Tuning an antibody Fv against a fish POU-specific domain

The target comes from a POU-specific domain-containing protein of ray-finned fish (Actinopterygii), and may be just one domain of it. The site spans two helical stretches and nearby loops, mixing hydrophobic side chains with charged ones and exposed backbone.

Target sequence: LKILKNDLEELEQFARTFKQRRIKLGFTQGDVGLAMGKLYGNDFSQTTISRFEALNLSFKNMCKLKPLLEKWLTDAGNHHKQLH

Starting Fv: VH: DVQLQESGPSLVKPSQTLSLTCSVTGDSIADDIWSWIRKFPGNRLEYMGYVDDEDNTFYNPSLKSRISITRDTSKNQYYLDLNSVTTEDTATYYCANTLKMYWGQGTLVTVSA VL: DIVLTQSPATLSVTPGNSVSLSCRASQSVDDYLHWYQQKSHESPRLLIKFATTLVSGIPSRFSGSGSGTDFTLSINSVETEDFGMYFCQQKRKPPFTFGGGTKLEIK

A model of the two together, with the target as the first chain:
């Protein structure tokens, strides 16, 4: 129960944070979808990223995508930092 | 498009169990979190609880052990059981998607002798 | 449980005027505060999520502000279709409690 409560709040917080950081780094939803598709296959699209950010996917799919998007965001932030 | 529809008896006698069904069309319930919420006469809303994609539940402590929320993924339905009802359980009952915050149309249940 | 207190309980307004509705939480809910509209015989309709984010399809005359414990729903230039009940809900900590509501009615 406590673990599930924390996971739900963390998921919602990550979706908001991801959108904000994506925009700050200068990537469109399509850019992220293309990059994720290269890493993990054709299952990622602009529409998928849009739905993730809007919390418009199932809970299980949100949880499945979160670690992948978190890794991408970390990698993208490291490259941005290097260029500065 | 996703539609949620509550169904069940509109009248329940005190001490009985109130049992409701939420039928979901347009999407699968299997991978999501689903809530029950009720609105009392006088417009007070109470969050009752949820069931998740692994059959874990949260129940509002105000309902103690009277509440049970279950699901049947093969029928794409989830259920509310509320035991030992009193007239104070008279309310409009809503099912809702917890994360996306979509609600059903609601069903009025009256508890009366 | 986190208690949400909405004020005023009833708000009478002439169409065309602007109003603000208050929701105060008994402890911080950060920005996990959502606003709903409910008209007679309808299910609640989500207007604002996460305190300030306007839901797609909701008219831009609606806006939300606040964080922590004090939140405001604003309606700029109220239209006749806006009359009804307004509820806030926190989703910071289960149970995901609601405020007592504000009835917006024609003056």

Every structure and outcome here is a computed prediction, not an experimental result. Binder residues are labeled HC (heavy chain) or LC (light chain) and numbered sequentially along each chain; unlabeled residues belong to the target.

At the start, the heavy chain covers the stretch from Leu55 to Lys60, while the light chain forms salt bridges with Glu9, Glu12 and Arg16 on a helix. Each variant is built on, and compared with, the best design so far, called the parent.

In silico, LC R92S should lower affinity for the target. LC Arg92, in CDR-L3, forms a salt bridge with Glu9, and the variant has no reliable pose. Serine is short and uncharged, so losing that pairing is a plausible cause. The parent stays.

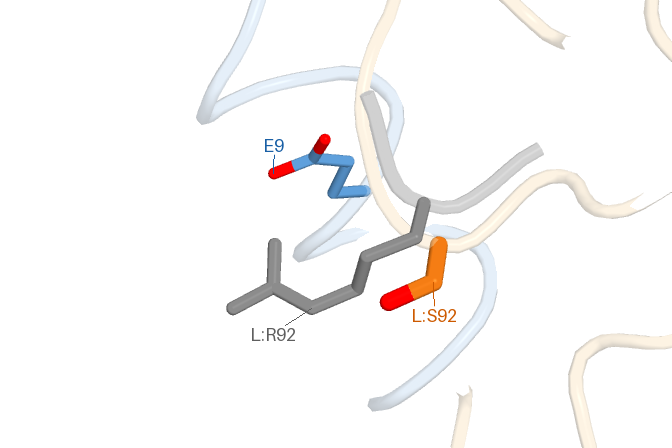
LC R92S beside Glu9, with the old side chain in gray, the new one in orange and target residues in blue. The close-ups each come from a single predicted structure, whose polar contacts are dashed; the text counts only contacts that most of the models share.

The predicted affinity conferred by HC K100I trails that of the parent. HC Lys100, in CDR-H3, lies against Asn56 and Leu57 and hydrogen bonds to the Leu57 backbone. Isoleucine has neither the reach nor a side-chain donor, which may be why the model cannot place this variant with confidence. The lysine is kept.

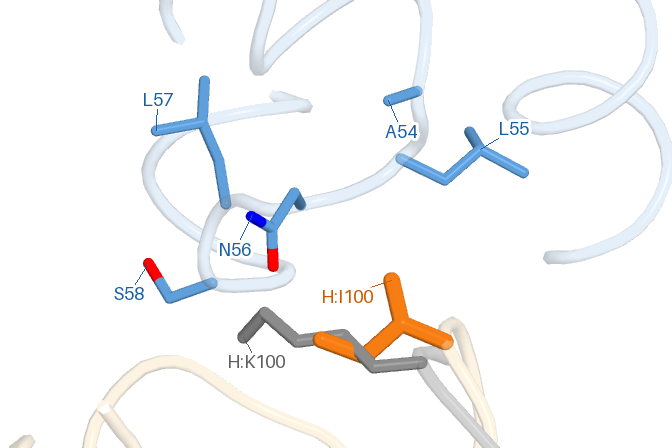
HC K100I with target residues Ala54 through Ser58.

For the HC D53Y variant, predicted binding improves. In CDR-H2, the aspartate touches only Phe59, whereas tyrosine packs against Phe59 and Lys60. A broad ring plausibly suits both the phenyl group and the lysine's hydrocarbon stem. Nearby, HC Tyr50 and HC Asp52 leave Leu4, and the latter moves onto Phe59. This becomes the parent.

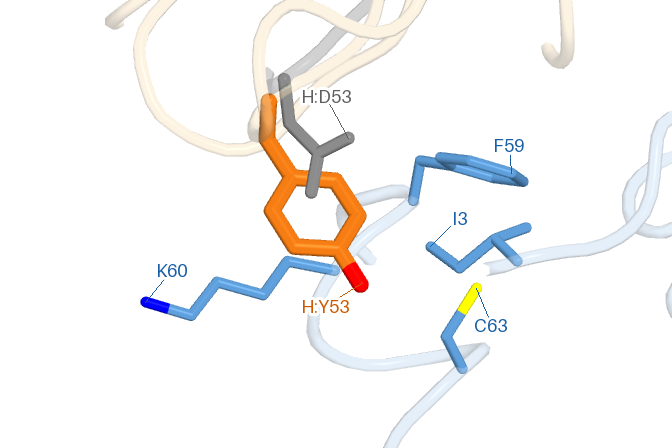
HC D53Y with Phe59, Lys60 and Cys63.

As a result of LC K49Y and LC R92N, much of the predicted affinity is lost. In the parent, the framework residue LC Lys49 only grazes Ala54, while LC Arg92 pairs with Glu9. The variant has no dependable pose. Removing the arginine again may contribute, though the two substitutions cannot be separated, and neither is kept.

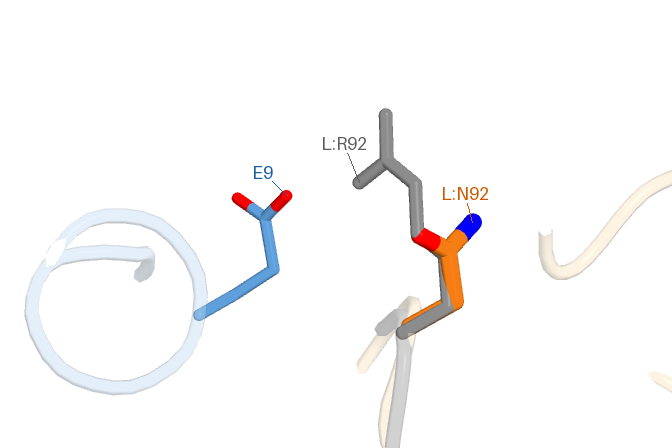
LC R92N near Glu9, with the variant laid onto the parent's pose.

In silico, HC Y53D, LC Y32M and LC F96E together should raise affinity. In CDR-L1, LC Tyr32 contacts Glu9 and Gln13 and hydrogen bonds to the Gln13 backbone; the flexible methionine instead lies along Glu12 and Gln13. HC Asp53 touches Lys60 but not Phe59, and LC Glu96 gives up the phenylalanine's contact with Leu8, which HC Ile33 and HC Tyr50 now reach. These contacts do not clearly explain the gain. All three substitutions carry forward.

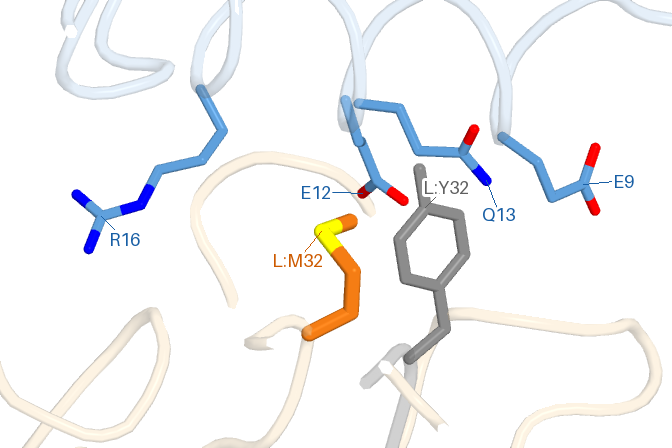
LC Y32M with Glu9, Glu12, Gln13 and Arg16.

The predicted affinity conferred by HC I33Q with LC F50V falls far short of the parent's. HC Ile33, in CDR-H1, packs against Leu8 and Phe59, and LC Phe50, in CDR-L2, against Arg16 and Leu55. No trustworthy pose emerges. Making one hydrophobic contact polar while shrinking another could account for this, and both substitutions are dropped.

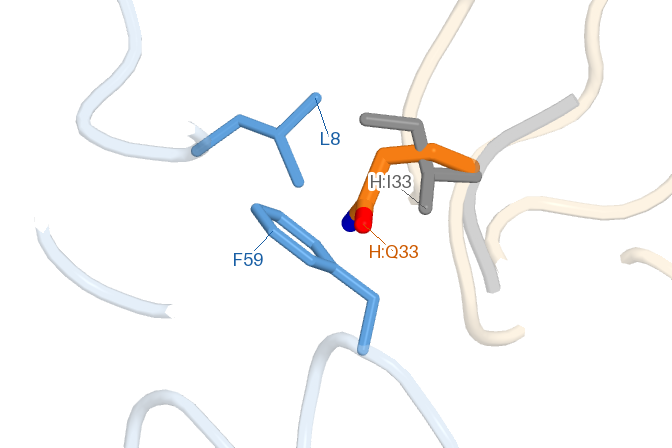
HC I33Q near Leu8 and Phe59, with the variant overlaid on the parent's pose.

For the variant with HC D31W, HC D32M and LC R92N, predicted binding deteriorates sharply. In CDR-H1, HC Asp31 forms a salt bridge with Lys60 and main-chain hydrogen bonds with Phe59 and Lys60, while HC Asp32 rests on Ser58 and bonds to the Phe59 backbone. LC Arg92 only brushes Glu9 and Gln13 in this parent. The variant cannot be placed reliably, perhaps because bulky hydrophobic residues disrupt the aspartates' polar network. It is set aside.

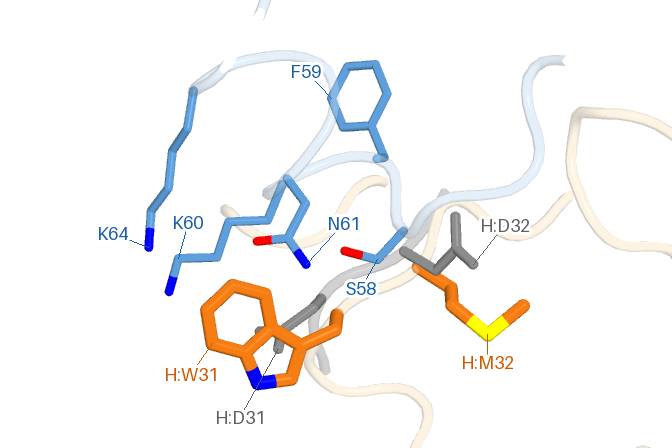
HC D31W and HC D32M near Ser58, Phe59 and Lys60, overlaid on the parent's pose.

As a result of LC P94H, predicted affinity is neither gained nor lost to any clear degree. The CDR-L3 proline simply packs against Glu9; histidine does so too and adds hydrogen bonds to it. Meanwhile HC Lys100 loses its bond to the Leu57 backbone, so the changes may offset each other. The proline stays.

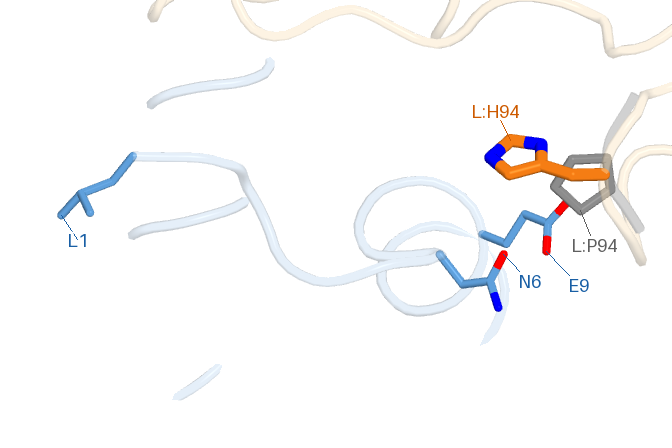
LC P94H with Leu1, Asn6 and Glu9.

In silico, HC D53Y with LC E96F should raise affinity. HC Tyr53 again covers both Phe59 and Lys60, where aspartate meets only Lys60. In CDR-L3, LC Phe96 regains Leu8, a natural hydrophobic partner, where glutamate has no steady contact. HC Ile33 and HC Tyr50 withdraw from Leu8, and LC Asp31 stops packing on Arg16. This new parent differs from the earlier HC D53Y design only by LC Y32M, which points to the methionine as the helpful part of the triple substitution that introduced it.

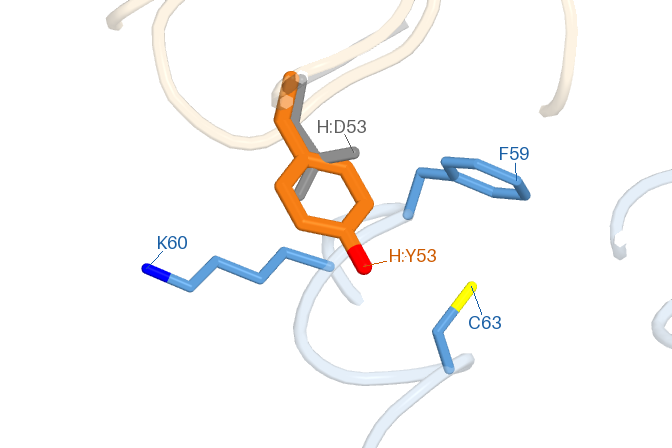
HC D53Y with Phe59, Lys60 and Cys63.

The predicted affinity conferred by HC I33V, LC M32Q and LC F50I is far below the parent's. HC Val33 still touches Phe59, and LC Gln32 trades the methionine's packing on Glu9 and Glu12 for hydrogen bonds while staying against Gln13. LC Ile50, however, reaches only Leu55, where phenylalanine also covers Glu12 and Arg16. HC Asp52 leaves Phe59, and HC Lys100 loses its bond to Leu57. The missing ring is a reasonable suspect, though not an isolated one. Nothing carries forward.

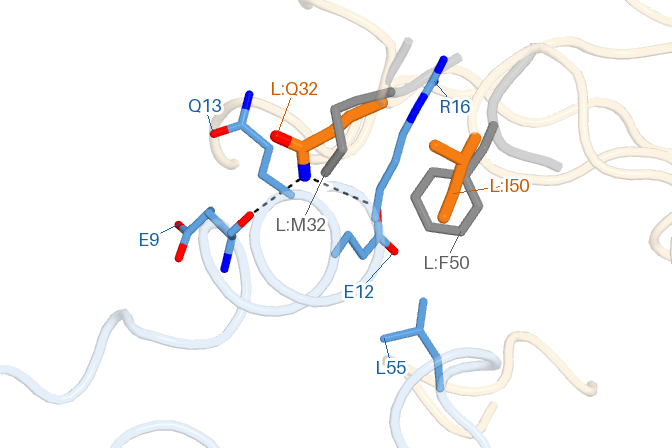
LC M32Q and LC F50I with Glu9, Glu12, Gln13, Arg16 and Leu55.

For the LC K49R variant, predicted binding persists about unchanged. Lysine grazes Ala54, and arginine grazes Glu12, Ala54 and Leu55. Keeping the charge at such a peripheral position seems to matter little either way, and the parent stands.

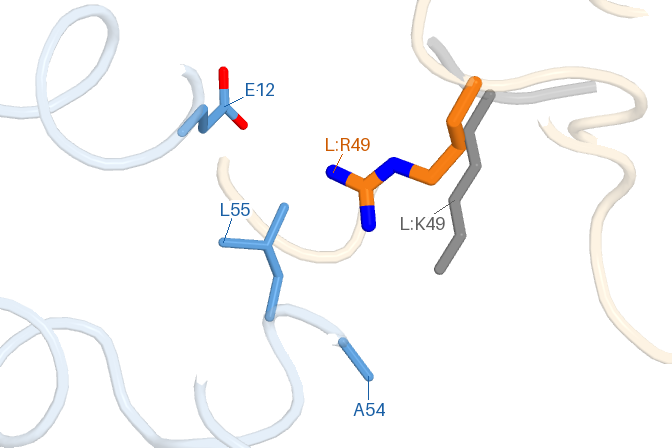
LC K49R with Glu12, Ala54 and Leu55.

HC D52E likewise brings no clear gain or loss of predicted affinity. Both acids lie against Phe59, and HC Leu99 picks up a contact with Leu8. The extra methylene apparently offers little to the ring, so the aspartate is retained.

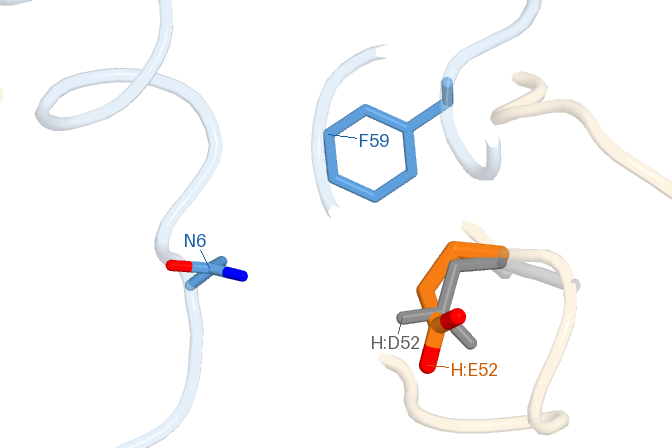
HC D52E with Asn6 and Phe59.

In silico, HC Y53L, HC F58W and HC L99F together should lower affinity greatly. In the parent, HC Tyr53 covers Phe59 and Lys60, HC Phe58 in CDR-H2 has no steady target contact, and HC Leu99 in CDR-H3 sits among Glu12, Leu55 and Phe59. The variant's pose is uncertain. A larger ring may crowd the leucine's niche, and losing the tyrosine may add to the cost. All three are discarded.

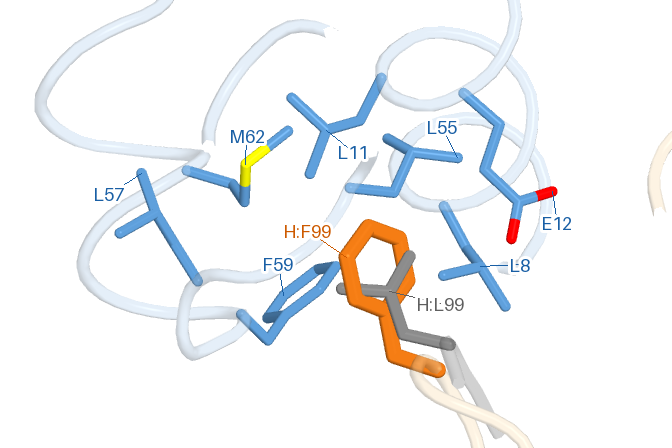
HC L99F among Leu8, Glu12, Leu55, Leu57 and Phe59.

The predicted affinity conferred by HC I33T with LC F50G trails the parent's by a wide margin. HC Thr33 keeps Phe59 and adds Leu8, but LC Gly50 has no side chain to replace the ring's contacts with Glu12, Arg16 and Leu55. Hydrogen bonds from HC Lys100 to Leu57 and from LC Asp30 to Gln13 also disappear. Suspicion again falls on removing LC Phe50, although HC Ile33 changes alongside it every time. The parent is unchanged.

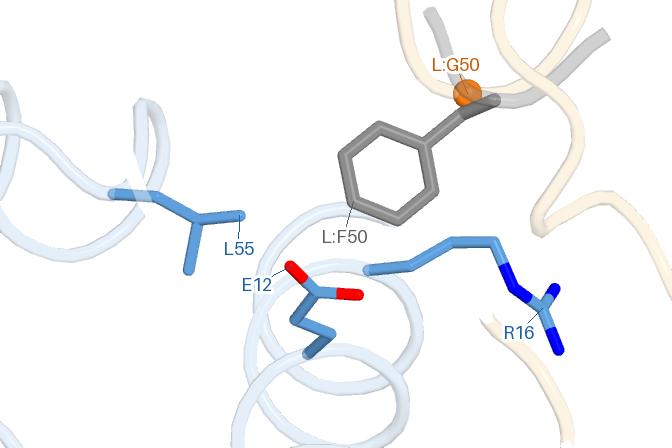
LC F50G with Glu12, Arg16 and Leu55.

For the variant with HC D31W and HC N56S, predicted binding deteriorates badly, and no reliable pose is found. HC Asn56, in CDR-H2, has no steady target contact, which makes the tryptophan the likelier cause. It cannot form the aspartate's salt bridge with Lys60, and its bulk may disturb the main-chain pairing. Neither substitution is adopted.

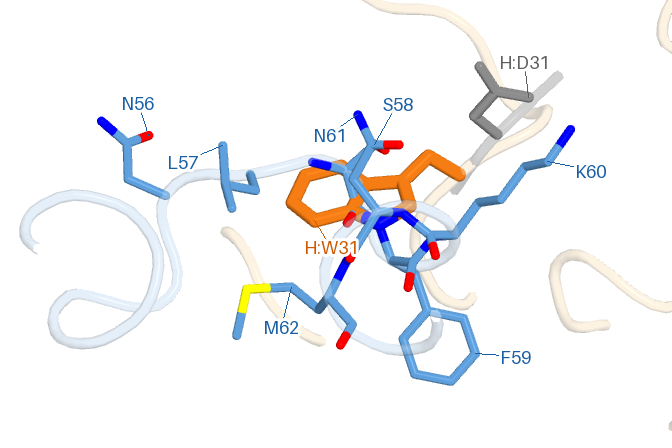
HC D31W near Ser58, Phe59 and Lys60, overlaid on the parent's pose.

As a result of HC F58Y and LC M32H, predicted affinity is gained. HC position 58 makes no steady target contact with either ring. LC His32 gives up the methionine's contact with Glu9, keeps Glu12 and Gln13, and hydrogen bonds to Gln13 as LC Asp30 stops doing so. LC Pro94 and LC Phe96 now pack against Glu9. A compact polar ring plausibly suits this polar helix face, but an indirect effect of the tyrosine cannot be excluded. Both enter the parent.

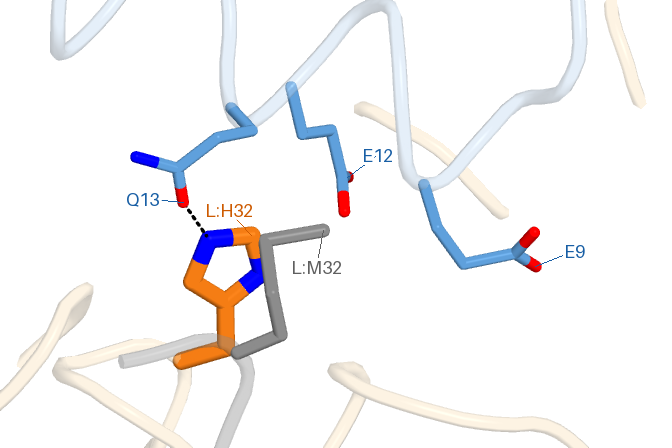
LC M32H with Glu9, Glu12 and Gln13.

In silico, HC N56E, HC K100Y and LC P94L together should lower affinity steeply. HC Asn56 has no steady target contact, HC Lys100 lies on Asn56 of the target and bonds to the Leu57 backbone, and LC Pro94 packs against Glu9. The variant has no dependable pose. Tyrosine may fit poorly in the lysine's place, and removing proline could loosen CDR-L3. None is kept.

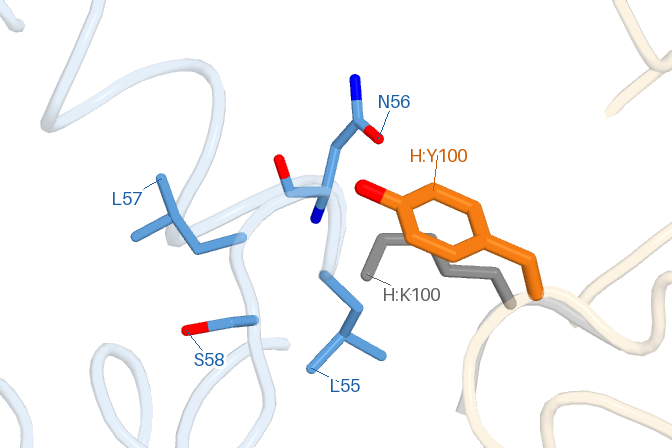
HC K100Y near Leu55 through Ser58, overlaid on the parent's pose.

The predicted affinity conferred by HC D52N with HC K100Y is far below the parent's. HC Asp52 rests on Phe59, and asparagine preserves its size but not its charge. Again the model cannot settle on a pose. Together with the isoleucine result, this suggests that the target's loop prefers a slender, charged donor at HC position 100. The parent stays.

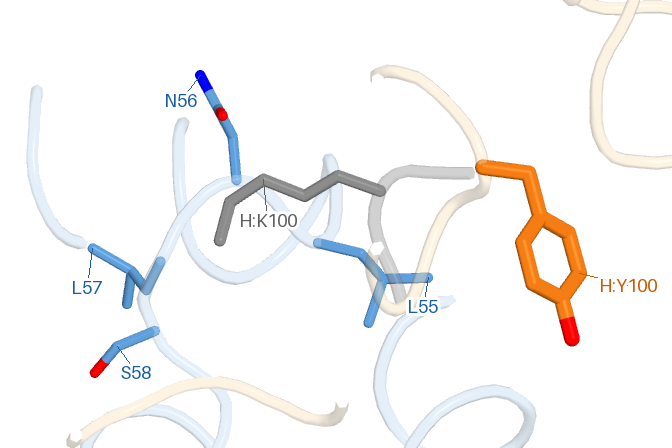
HC K100Y beside Asn56 and Leu57, with the variant laid onto the parent's pose.

The best design overall carries HC D53Y, HC F58Y and LC Y32H relative to the start. It is predicted to bind far better than the starting Fv, and its interface is modeled with confidence.

Final Fv: VH: DVQLQESGPSLVKPSQTLSLTCSVTGDSIADDIWSWIRKFPGNRLEYMGYVDYEDNTYYNPSLKSRISITRDTSKNQYYLDLNSVTTEDTATYYCANTLKMYWGQGTLVTVSA VL: DIVLTQSPATLSVTPGNSVSLSCRASQSVDDHLHWYQQKSHESPRLLIKFATTLVSGIPSRFSGSGSGTDFTLSINSVETEDFGMYFCQQKRKPPFTFGGGTKLEIK

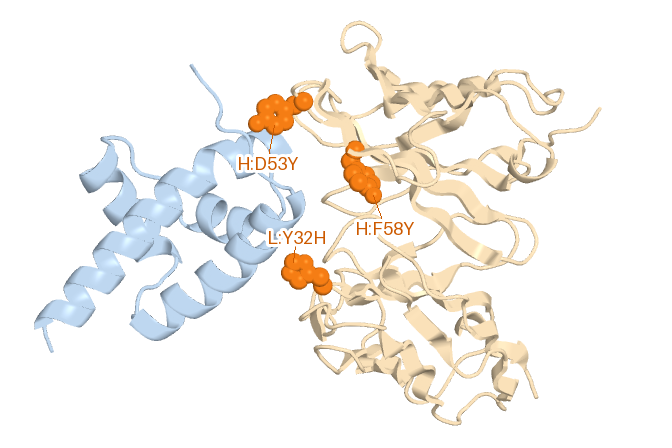
The final complex, with the target in pale blue, the binder in pale orange and side chains that differ from the start as orange spheres.

Around the target's Leu57 to Lys60, the predictions favor polar partners for the backbone and hydrophobic cover for Phe59. That means aspartates at HC 31 and 32, lysine at HC 100, tyrosine at HC 53, and aliphatic side chains at HC 33 and 99. The tyrosine and lysine are supported by single substitutions, while the rest are inferred from combined changes.

Along the helix, the predictions favor phenylalanine at LC 50 across Glu12, Arg16 and Leu55, and another at LC 96 against Leu8. At LC 32, methionine does better than tyrosine, and histidine, paired with HC Tyr58, does better still. LC Lys91 and LC Asp31 supply complementary charges for Glu12 and Arg16, though neither is varied. LC Arg92 also seems worth keeping, even though its salt bridge does not persist in the final model.

There is some latitude for arginine at LC 49, glutamate at HC 52 and histidine at LC 94. The predictions argue against variants that shrink LC Phe50 along with HC Ile33, put tryptophan at HC 31, or replace HC Lys100 with a branched or aromatic side chain.